The target was the 3-hydroxyacyl-[acyl-carrier-protein] dehydratase of *Myroides guanonis*, possibly a single domain of it, an enzyme of fatty acid synthesis. The binder was a nanobody of 120 residues, which meets its target through three loops, CDR1 to CDR3. Residues are numbered sequentially along each chain. No assay was performed: structures and outcomes alike were computed.

Target sequence: MLKEFYSVEQFEKEGDSYSAVILLNENHSIFEGHFPQNPVMPGVCMMQIVKDIVENTFEKQLFMQQVSNVKFMSLINPFDSNSIRLDFTVNELDSTFKVKSSITHKGVTAFKMNSSYLEK

Starting nanobody: QVQLQESGGGLVQPGGSLRLSCAASGSISLIKRMGWYRQAPGKQREQVATITLVGKINYADSVKGRFTISRDNAKNTVYLQMNSLKPEDTAVYYCNAEAFISYRDDSESWGQGTQVTVSS

Computed backbone of the complex, before any changes:
């Protein structure tokens, strides 16, 4: 599903705070289907990108245990800008990863999520 | 693509010390692991030390207590402090980095190597 959909361009870690610059492939077939002539970044793709990056940050396979407080605050059209910024913080306790994440597009917060993951 | 530049190799007497540095440049994606490997003449390349983005460290048994790996995430630089050097440590030392690019698309990069010679 997400093969060749995005790439991580920059990544920074400061303590338990992380940021990434991510380039979307605006020509990906997902945007043709979602939606014809009106490309919009799907919310499930944003959630999967967060999980992918958390998994690779900690080099763990994770199971999404809970998602709370998911907010889709504006639409992302990748043809307006194919660049998004992910910011997240992680609190690790007893093999549980609690993550607060947000995605910014063109300086506007478009997505927020609180999620927890278990190490599998 | 991540490019790796090594420095710090040289000739040293047994019991001496050297510090190797390796700086990553280019497209600075999520570099999840950096490390040092070495290859002596006629031998296979072996892992010496690795360090992850979150600070998890592994050492080869032959260097534990003598070598210390560290990582400066802000500079994307890894260091290997080599103390109590022995003739058996003589090898070409290679820097390695593994970076996350996108879903199931990792990139592995190697430096060109730096010679360490321990000779009485």
């Amino acid at each position: 599903m997400l093969k060749e959909f995005y790439s991580v361009e920059q990544f920074e870690k400061e303590g338990d705070s992380y940021s990434a610059v991510i380039l979307l492939n605006e020509n990906h077939s997902i945007f043709e289907g979602h939606f014809p002539q009106n490309p919009v970044m799907p919310g499930v793709c944003m959630m999967q990108i967060v999980k992918d990056i958390v998994e690779n940050t900690f080099e763990k396979q994770l199971f999404m245990q809970q998602v709370s407080n998911v907010k889709f605050m504006s639409l992302i059209n990748p043809f307006d800008s194919n660049s998004i910024r992910l910011d997240f913080t992680v609190n690790e306790l007893d093999s549980t990863f609690k993550v607060k994440s947000s995605i910014t597009h063109k300086g506007v917060t478009a997505f927020k999520m609180n999620s927890s993951y278990l190490e599998k | 693509q991540v490019q790796l530049q090594e420095s710090g190799g040289g000739l040293v007497q047994p019991g001496g010390s050297l510090r190797l540095s390796c700086a990553a440049s280019g497209s600075i994606s999520l570099i999840k692991r950096m490390g040092w490997y070495r290859q002596a003449p006629g031998k296979q390349r072996e892992q010496v030390a690795t360090i992850t983005l979150v600070g998890k460290i592994n050492y080869a048994d032959s260097v534990k207590g003598r070598f210390t790996i560290s990582r400066d995430n802000a500079k994307n630089t890894v260091y290997l402090q080599m103390n109590s050097l022995k003739p058996e440590d003589t090898a070409v030392y290679y820097c390695n980095a593994e970076a996350f690019i996108s879903y199931r698309d990792d990139s592995e990069s190697w430096g060109q190597g730096t010679q360490v010679t321990v000779s009485s």

In the starting model, CDR1 lay along the target strand around V8 to F11, with S27 hydrogen-bonded to target E9 and L30 against target F11, N56 and T57. R33 formed a salt bridge with target E59. In CDR2, L53 and V54 covered target F11, K13, T57 and F58. In CDR3, F100 rested on target Y6, V8 and N56, I101 paired backbone to backbone with V8, and Y103 sat against target L2 while its backbone bonded to Y6. Each variant below was built on the incumbent, the best design up to that point.

The first variant carried I101→L + Y103→T, both in CDR3. The predicted effect was negative, and large, so the start remained the incumbent. The model settled on no reliable placement, leaving no new contacts to read. Threonine lacks tyrosine's aromatic ring, which may have mattered at 103, but the two changes were not separated.

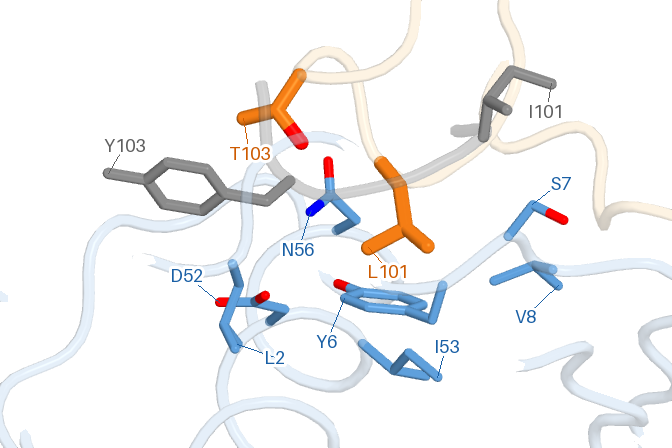
I101→L and Y103→T laid onto the earlier design's pose, near target L2, Y6, V8 and N56, with old side chains gray, new ones orange and target residues blue. In every panel, a dashed line is a polar contact in that particular model; the description keeps to bonds found in a majority of the models.

Next came S27→T in CDR1 + T52→H in CDR2. The modelled interface improved, and this variant became the incumbent. T27 lost the bond to target E9, whereas H52, replacing a threonine that had only grazed E59, bonded to the backbone of N56 and lay against T57 and E59. Histidine's larger polar ring probably explains that added reach. The binder also shifted, bringing V54 onto target F11 and K13.

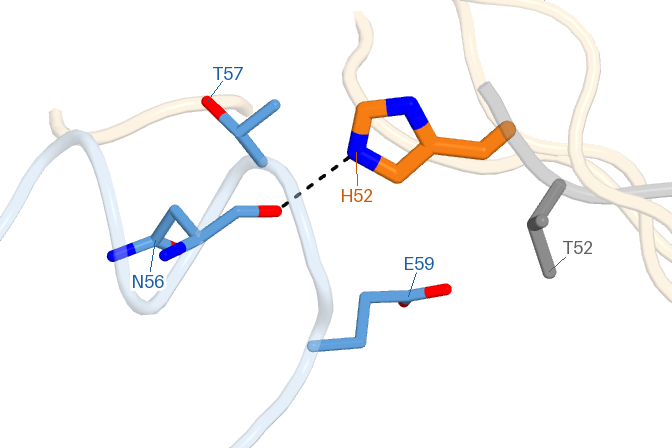
T52→H beside target N56, T57 and E59.

In CDR3, F100→L + Y103→W were then combined. The modelled interface deteriorated greatly, and the incumbent stood. Before the change, F100 filled a patch formed by target V8, F11, I53 and N56, while Y103 lay among E4, Y6, S7 and N25. No dependable pose emerged afterwards. Tryptophan is aromatic but bulkier than tyrosine and has no hydroxyl, a possible reason for poor accommodation.

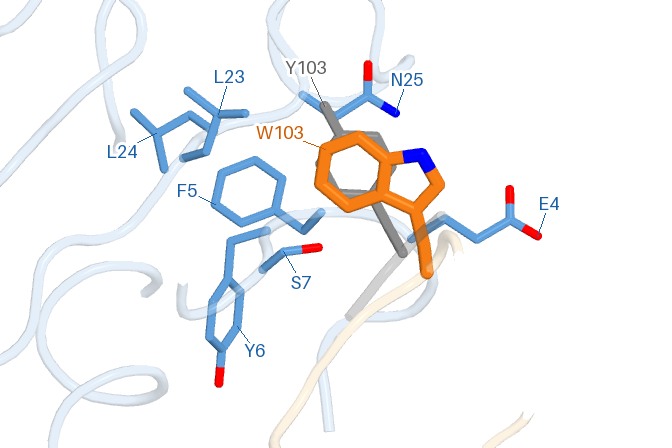
Y103→W near target E4, Y6, S7 and N25.

The fourth variant paired V54→Y in CDR2 + Y103→D in CDR3. Its predicted effect was strongly negative, and the incumbent was kept. Y54 held the same target neighbours as valine, F11 and K13. D103 left the tyrosine's surroundings for K3 and came close to E4, where two negative charges would be expected to repel. The pose moved, and the R33 salt bridge with E59 and the I101 pairing with V8 were lost.

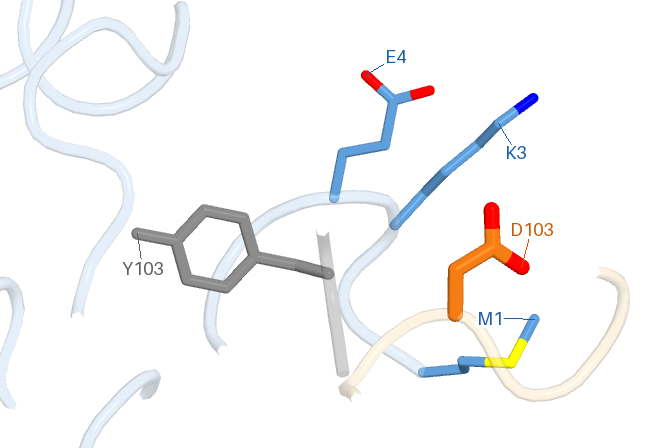
Y103→D near target K3 and E4, with the old binder laid onto the new pose.

L30→Y in CDR1 + I101→R in CDR3 followed. The prediction was far less favorable than for the incumbent, which was retained. L30 had rested on target Q10 and F11, and I101 on Y6, D52 and N56 while pairing with the V8 backbone. The model gave no trustworthy arrangement for either replacement, so the contacts cannot show which one did the harm.

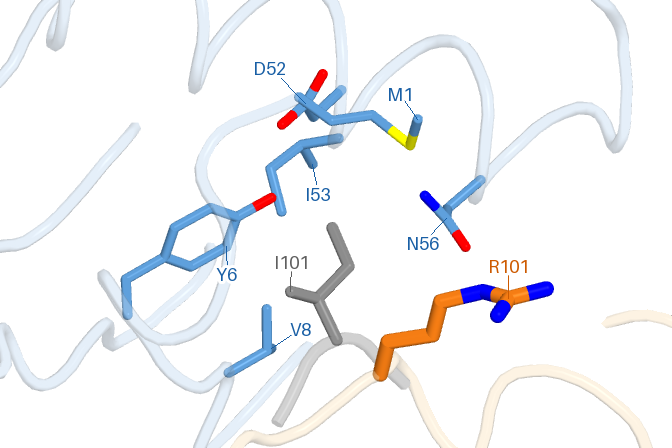
I101→R near target Y6, V8, D52 and N56.

At two loop positions, L30→T + S102→T were introduced together. The predicted effect was positive, and the variant took over as incumbent. T102 preserved the serine's hydrogen bond to target S7. T30 gave up the leucine's packing on Q10 and F11, but its side chain bonded to the backbone of V8, E9 and Q10, and its own backbone paired with V8. A small hydroxyl side chain plausibly suits this strand edge better than a purely apolar one. Y103 also gained a side-chain bond to the backbone of L24.

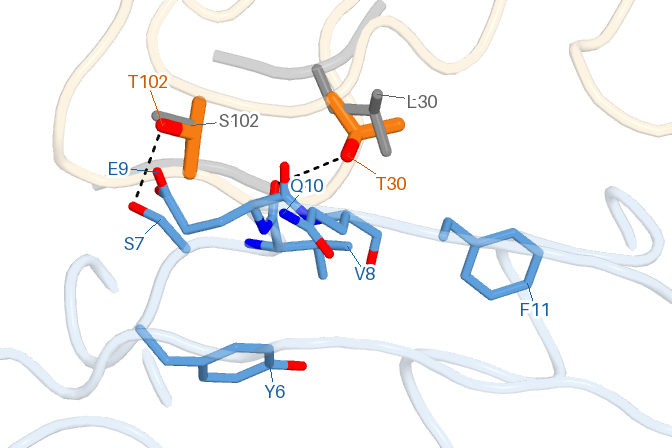
L30→T and S102→T near target S7, V8, E9, Q10 and F11.

With I101→R + Y103→F, CDR3 was altered again. The modelled interface deteriorated sharply, leaving the incumbent in place. R101 kept the backbone pairing with V8 and even formed a salt bridge with target D52. F103 still packed on Y6, S7, L24 and N25 but lost the bonds to S7 and L24. The missing hydroxyl accounts for the loss of the side-chain bond to L24, and perhaps for part of the decline.

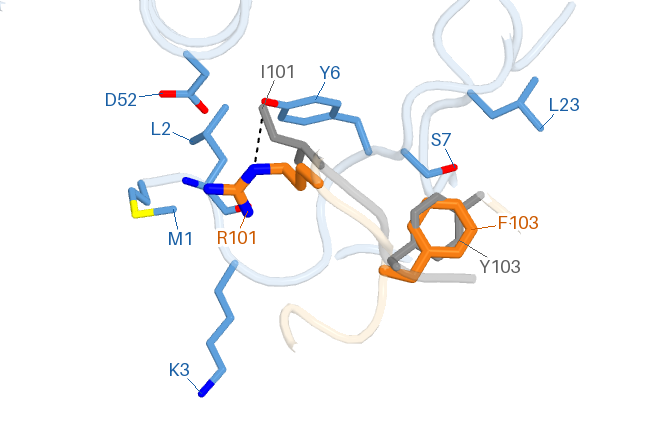
I101→R and Y103→F near target L2, Y6, S7 and D52.

The eighth variant joined I28→H + R33→K in CDR1 with V54→I in CDR2. The modelled interface improved, and all three substitutions were carried forward. H28 merely grazed target E9, as isoleucine had. K33 kept the salt bridge with E59 and lay more closely against it, while I54 exchanged F11 for T57 and stayed on K13. These are modest changes, and they do not show which substitution brought the gain.

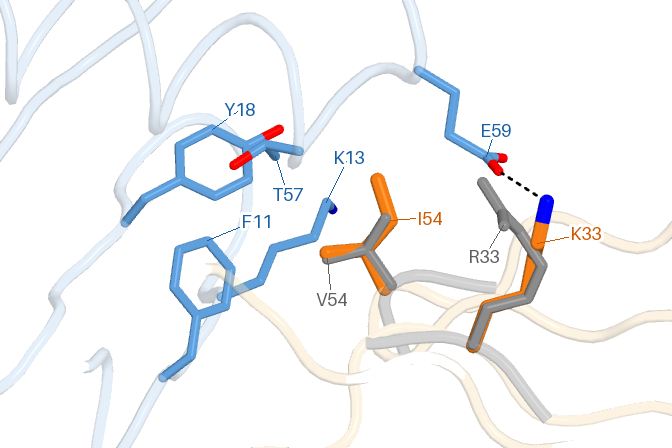
R33→K and V54→I near target F11, K13, T57 and E59.

S29→A in CDR1 + Y103→S in CDR3 were tested next. The predicted effect was negative and large, so the incumbent was unchanged. A29 could no longer make the serine's hydrogen bond to target E9. S103 only skimmed K3 and E4, having lost the tyrosine's packing on Y6, S7, L24 and N25 and both of its hydrogen bonds. The absence of the large ring probably contributed; new T102 bonds to the E4 and F5 backbone did not compensate.

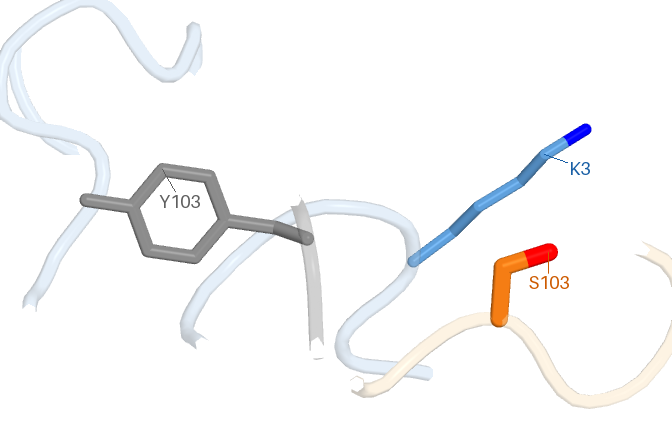
Y103→S near target K3, with the old binder laid onto the new pose.

Another CDR3 pair was F100→M + Y103→R. The prediction fell far below the incumbent, which stayed. M100 retained target V8, F11 and N56 but not I53. R103 grazed several of the tyrosine's former neighbours without holding any firmly, perhaps because a flexible charged chain cannot replace a flat aromatic one there. Bonds from S29 to E9 and from T102 to S7 also disappeared.

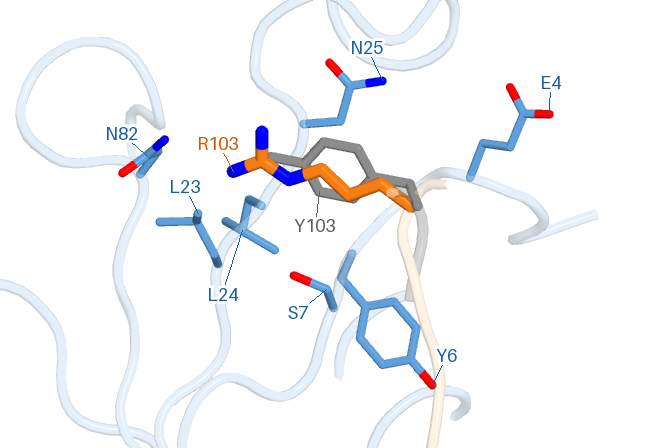
Y103→R near target E4, Y6, S7, L23 and L24.

F100→D + Y103→H changed the same two positions. Here too the predicted effect was heavily negative, and the incumbent held. D100 barely met target N56, and H103 only brushed Y6, V8 and N56. An acid is poorly matched to the largely apolar patch that F100 had occupied, a likely part of the decline. The whole pose shifted, moving S29 from E9 to F11.

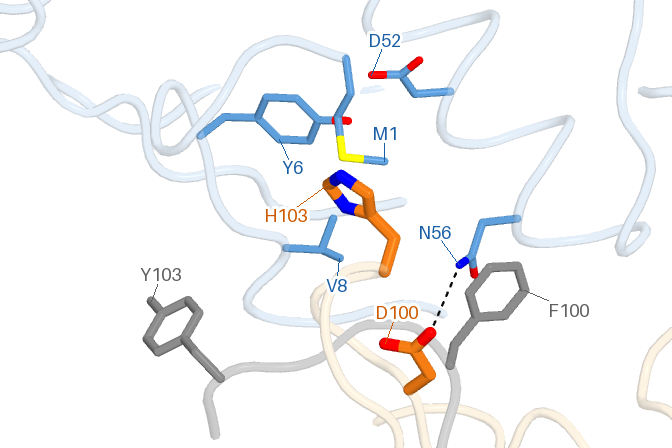
F100→D and Y103→H near target Y6, V8 and N56, with the old binder laid onto the new pose.

Two CDR1 positions were altered by S29→R + K33→N. The modelled interface deteriorated, though less severely than in the previous variant, and the incumbent remained. R29 skimmed target V8 and E9 without the serine's hydrogen bond. N33 bonded to E59 but, being uncharged, could not keep the lysine's salt bridge, which may explain some of the loss. R104 also let go of S7 and E9.

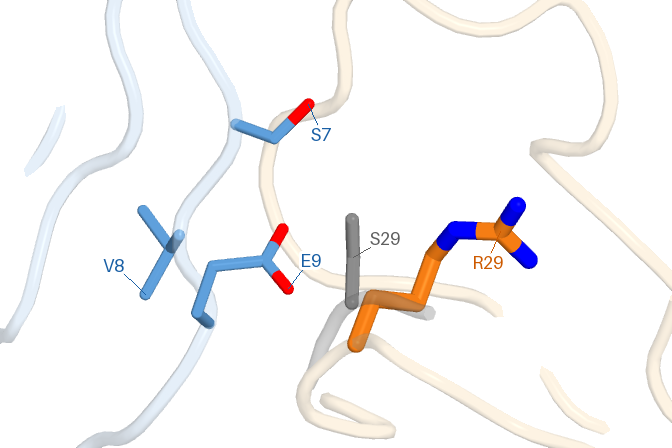
S29→R near target S7, V8 and E9.

F100→L + R104→Y returned to CDR3. The predicted effect was negative, again by a wide margin, and the incumbent was retained. L100 still covered target V8, F11 and N56 but no longer I53. Y104 kept S7 and replaced the arginine's salt bridge with E9 by a hydrogen bond. The loss of opposite charge at 104 is one plausible cause, and the smaller, non-aromatic side chain at 100 may be another.

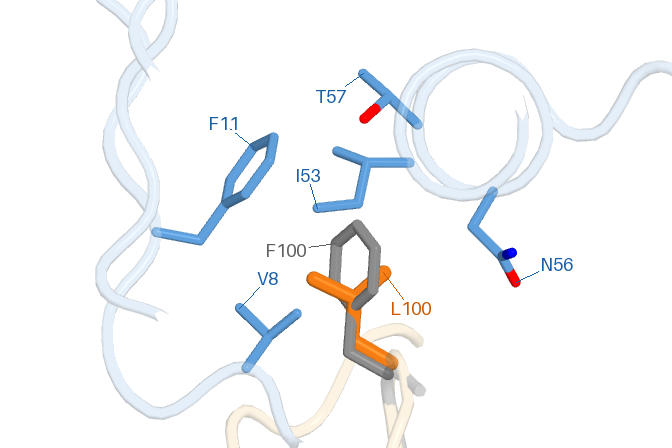
F100→L near target V8, F11, I53 and N56.

The fourteenth variant contained F100→D + Y103→R. The modelled interface worsened greatly, and the incumbent did not change. D100 had no lasting target contact, and R103 only brushed M1. Both positions had given up an aromatic ring for a charge, which probably left the apolar surface uncovered. The pose shifted, and S29 lost its bond to E9.

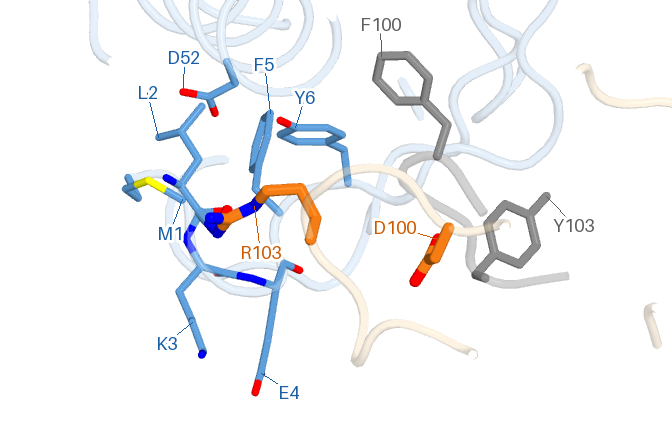
F100→D and Y103→R near target M1, K3, E4, Y6 and D52, with the old binder laid onto the new pose.

L53→I in CDR2 + T102→D in CDR3 came next. The prediction was much poorer than the incumbent's, so neither substitution was kept. I53 stayed on target F11, and D102 kept the bond to S7 while packing on it as well. Y103 gained F5 and a backbone pairing with Y6 but lost its packing on S7, and S29 let go of E9. These mixed contacts do not account for so large a drop.

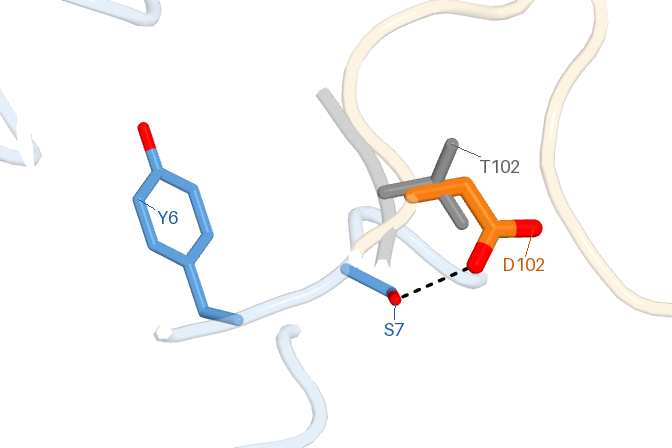
T102→D near target Y6 and S7.

Within CDR2, I54→W + K56→E were combined. The predicted effect was strongly negative, and the incumbent survived. W54 spread over target F11, E12, K13 and Y18, more residues than isoleucine had touched. E56, however, stood close to E59 where a lysine had been, and repulsion between like charges is a reasonable partial explanation. H52 also lost its bond to the T57 backbone.

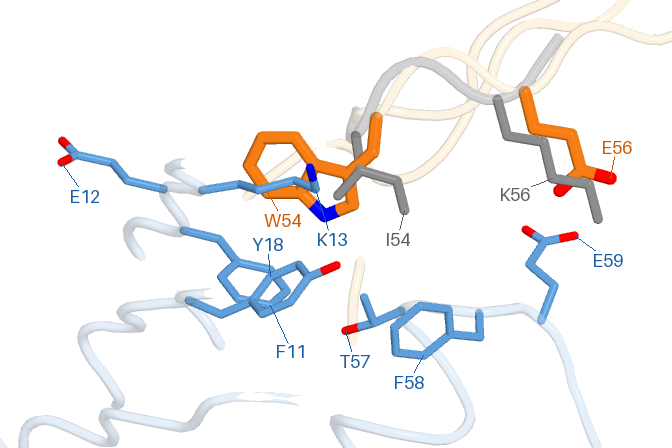
I54→W and K56→E near target F11, K13, Y18, F58 and E59.

The last variant brought together H52→T in CDR2 + R104→G in CDR3. The modelled interface deteriorated greatly, and the incumbent was left standing. T52, the residue present at the start, again only grazed target E59, losing the bonds to N56 and T57. G104 made no steady contact, since glycine has no side chain to replace the arginine's salt bridge with E9. The shares of the two losses cannot be separated.

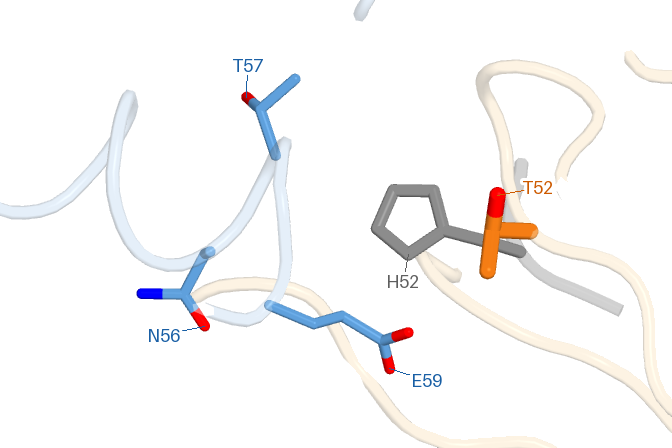
H52→T near target N56, T57 and E59.

The overall best was therefore the eighth variant, which carried S27→T, I28→H, L30→T, R33→K, T52→H, V54→I and S102→T relative to the start. Its predicted gain over the start was large, and its modelled interface was confident.

Final nanobody: QVQLQESGGGLVQPGGSLRLSCAASGTHSTIKKMGWYRQAPGKQREQVATIHLIGKINYADSVKGRFTISRDNAKNTVYLQMNSLKPEDTAVYYCNAEAFITYRDDSESWGQGTQVTVSS

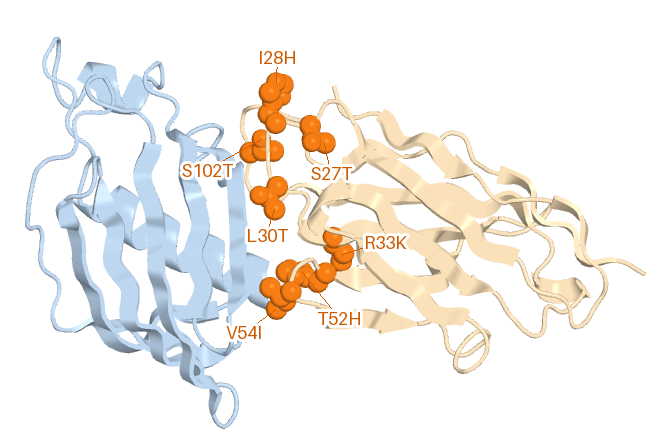
The whole final complex, with the target pale blue, the binder pale orange and the side chains that differ from the start shown as orange spheres.

Taken together, the predictions favor a CDR3 anchored by aromatic residues. Binder Y103 combined a ring with hydrogen bonds among target E4, Y6, S7, L24 and N25, and every variant that replaced it fared far worse, even with phenylalanine or tryptophan. F100 covered target V8, F11, I53 and N56; leucine, methionine and aspartate there all belonged to losing variants. Because each of these changes had a partner, the cost of any one remains uncertain. I101 is best left apolar, as variants with arginine or leucine there also failed.

Around this core, the target appears to want polar and charged partners in set places. Positive charge suits binder positions 33 and 104, facing target E59 and E9. Small hydroxyl side chains suit 29, 30 and 102, where they can bond to E9, the V8 to Q10 backbone and S7, and histidine at 52 suits N56, T57 and E59. A medium-sized apolar residue at 54 was compatible with the best prediction, whereas tyrosine and tryptophan appeared only in losing pairs. What the predictions advise against is acidic side chains near target E4 or E59, charge in place of F100, and the loss of the ring or hydroxyl at 103. Extra contacts alone were no guarantee of a better prediction.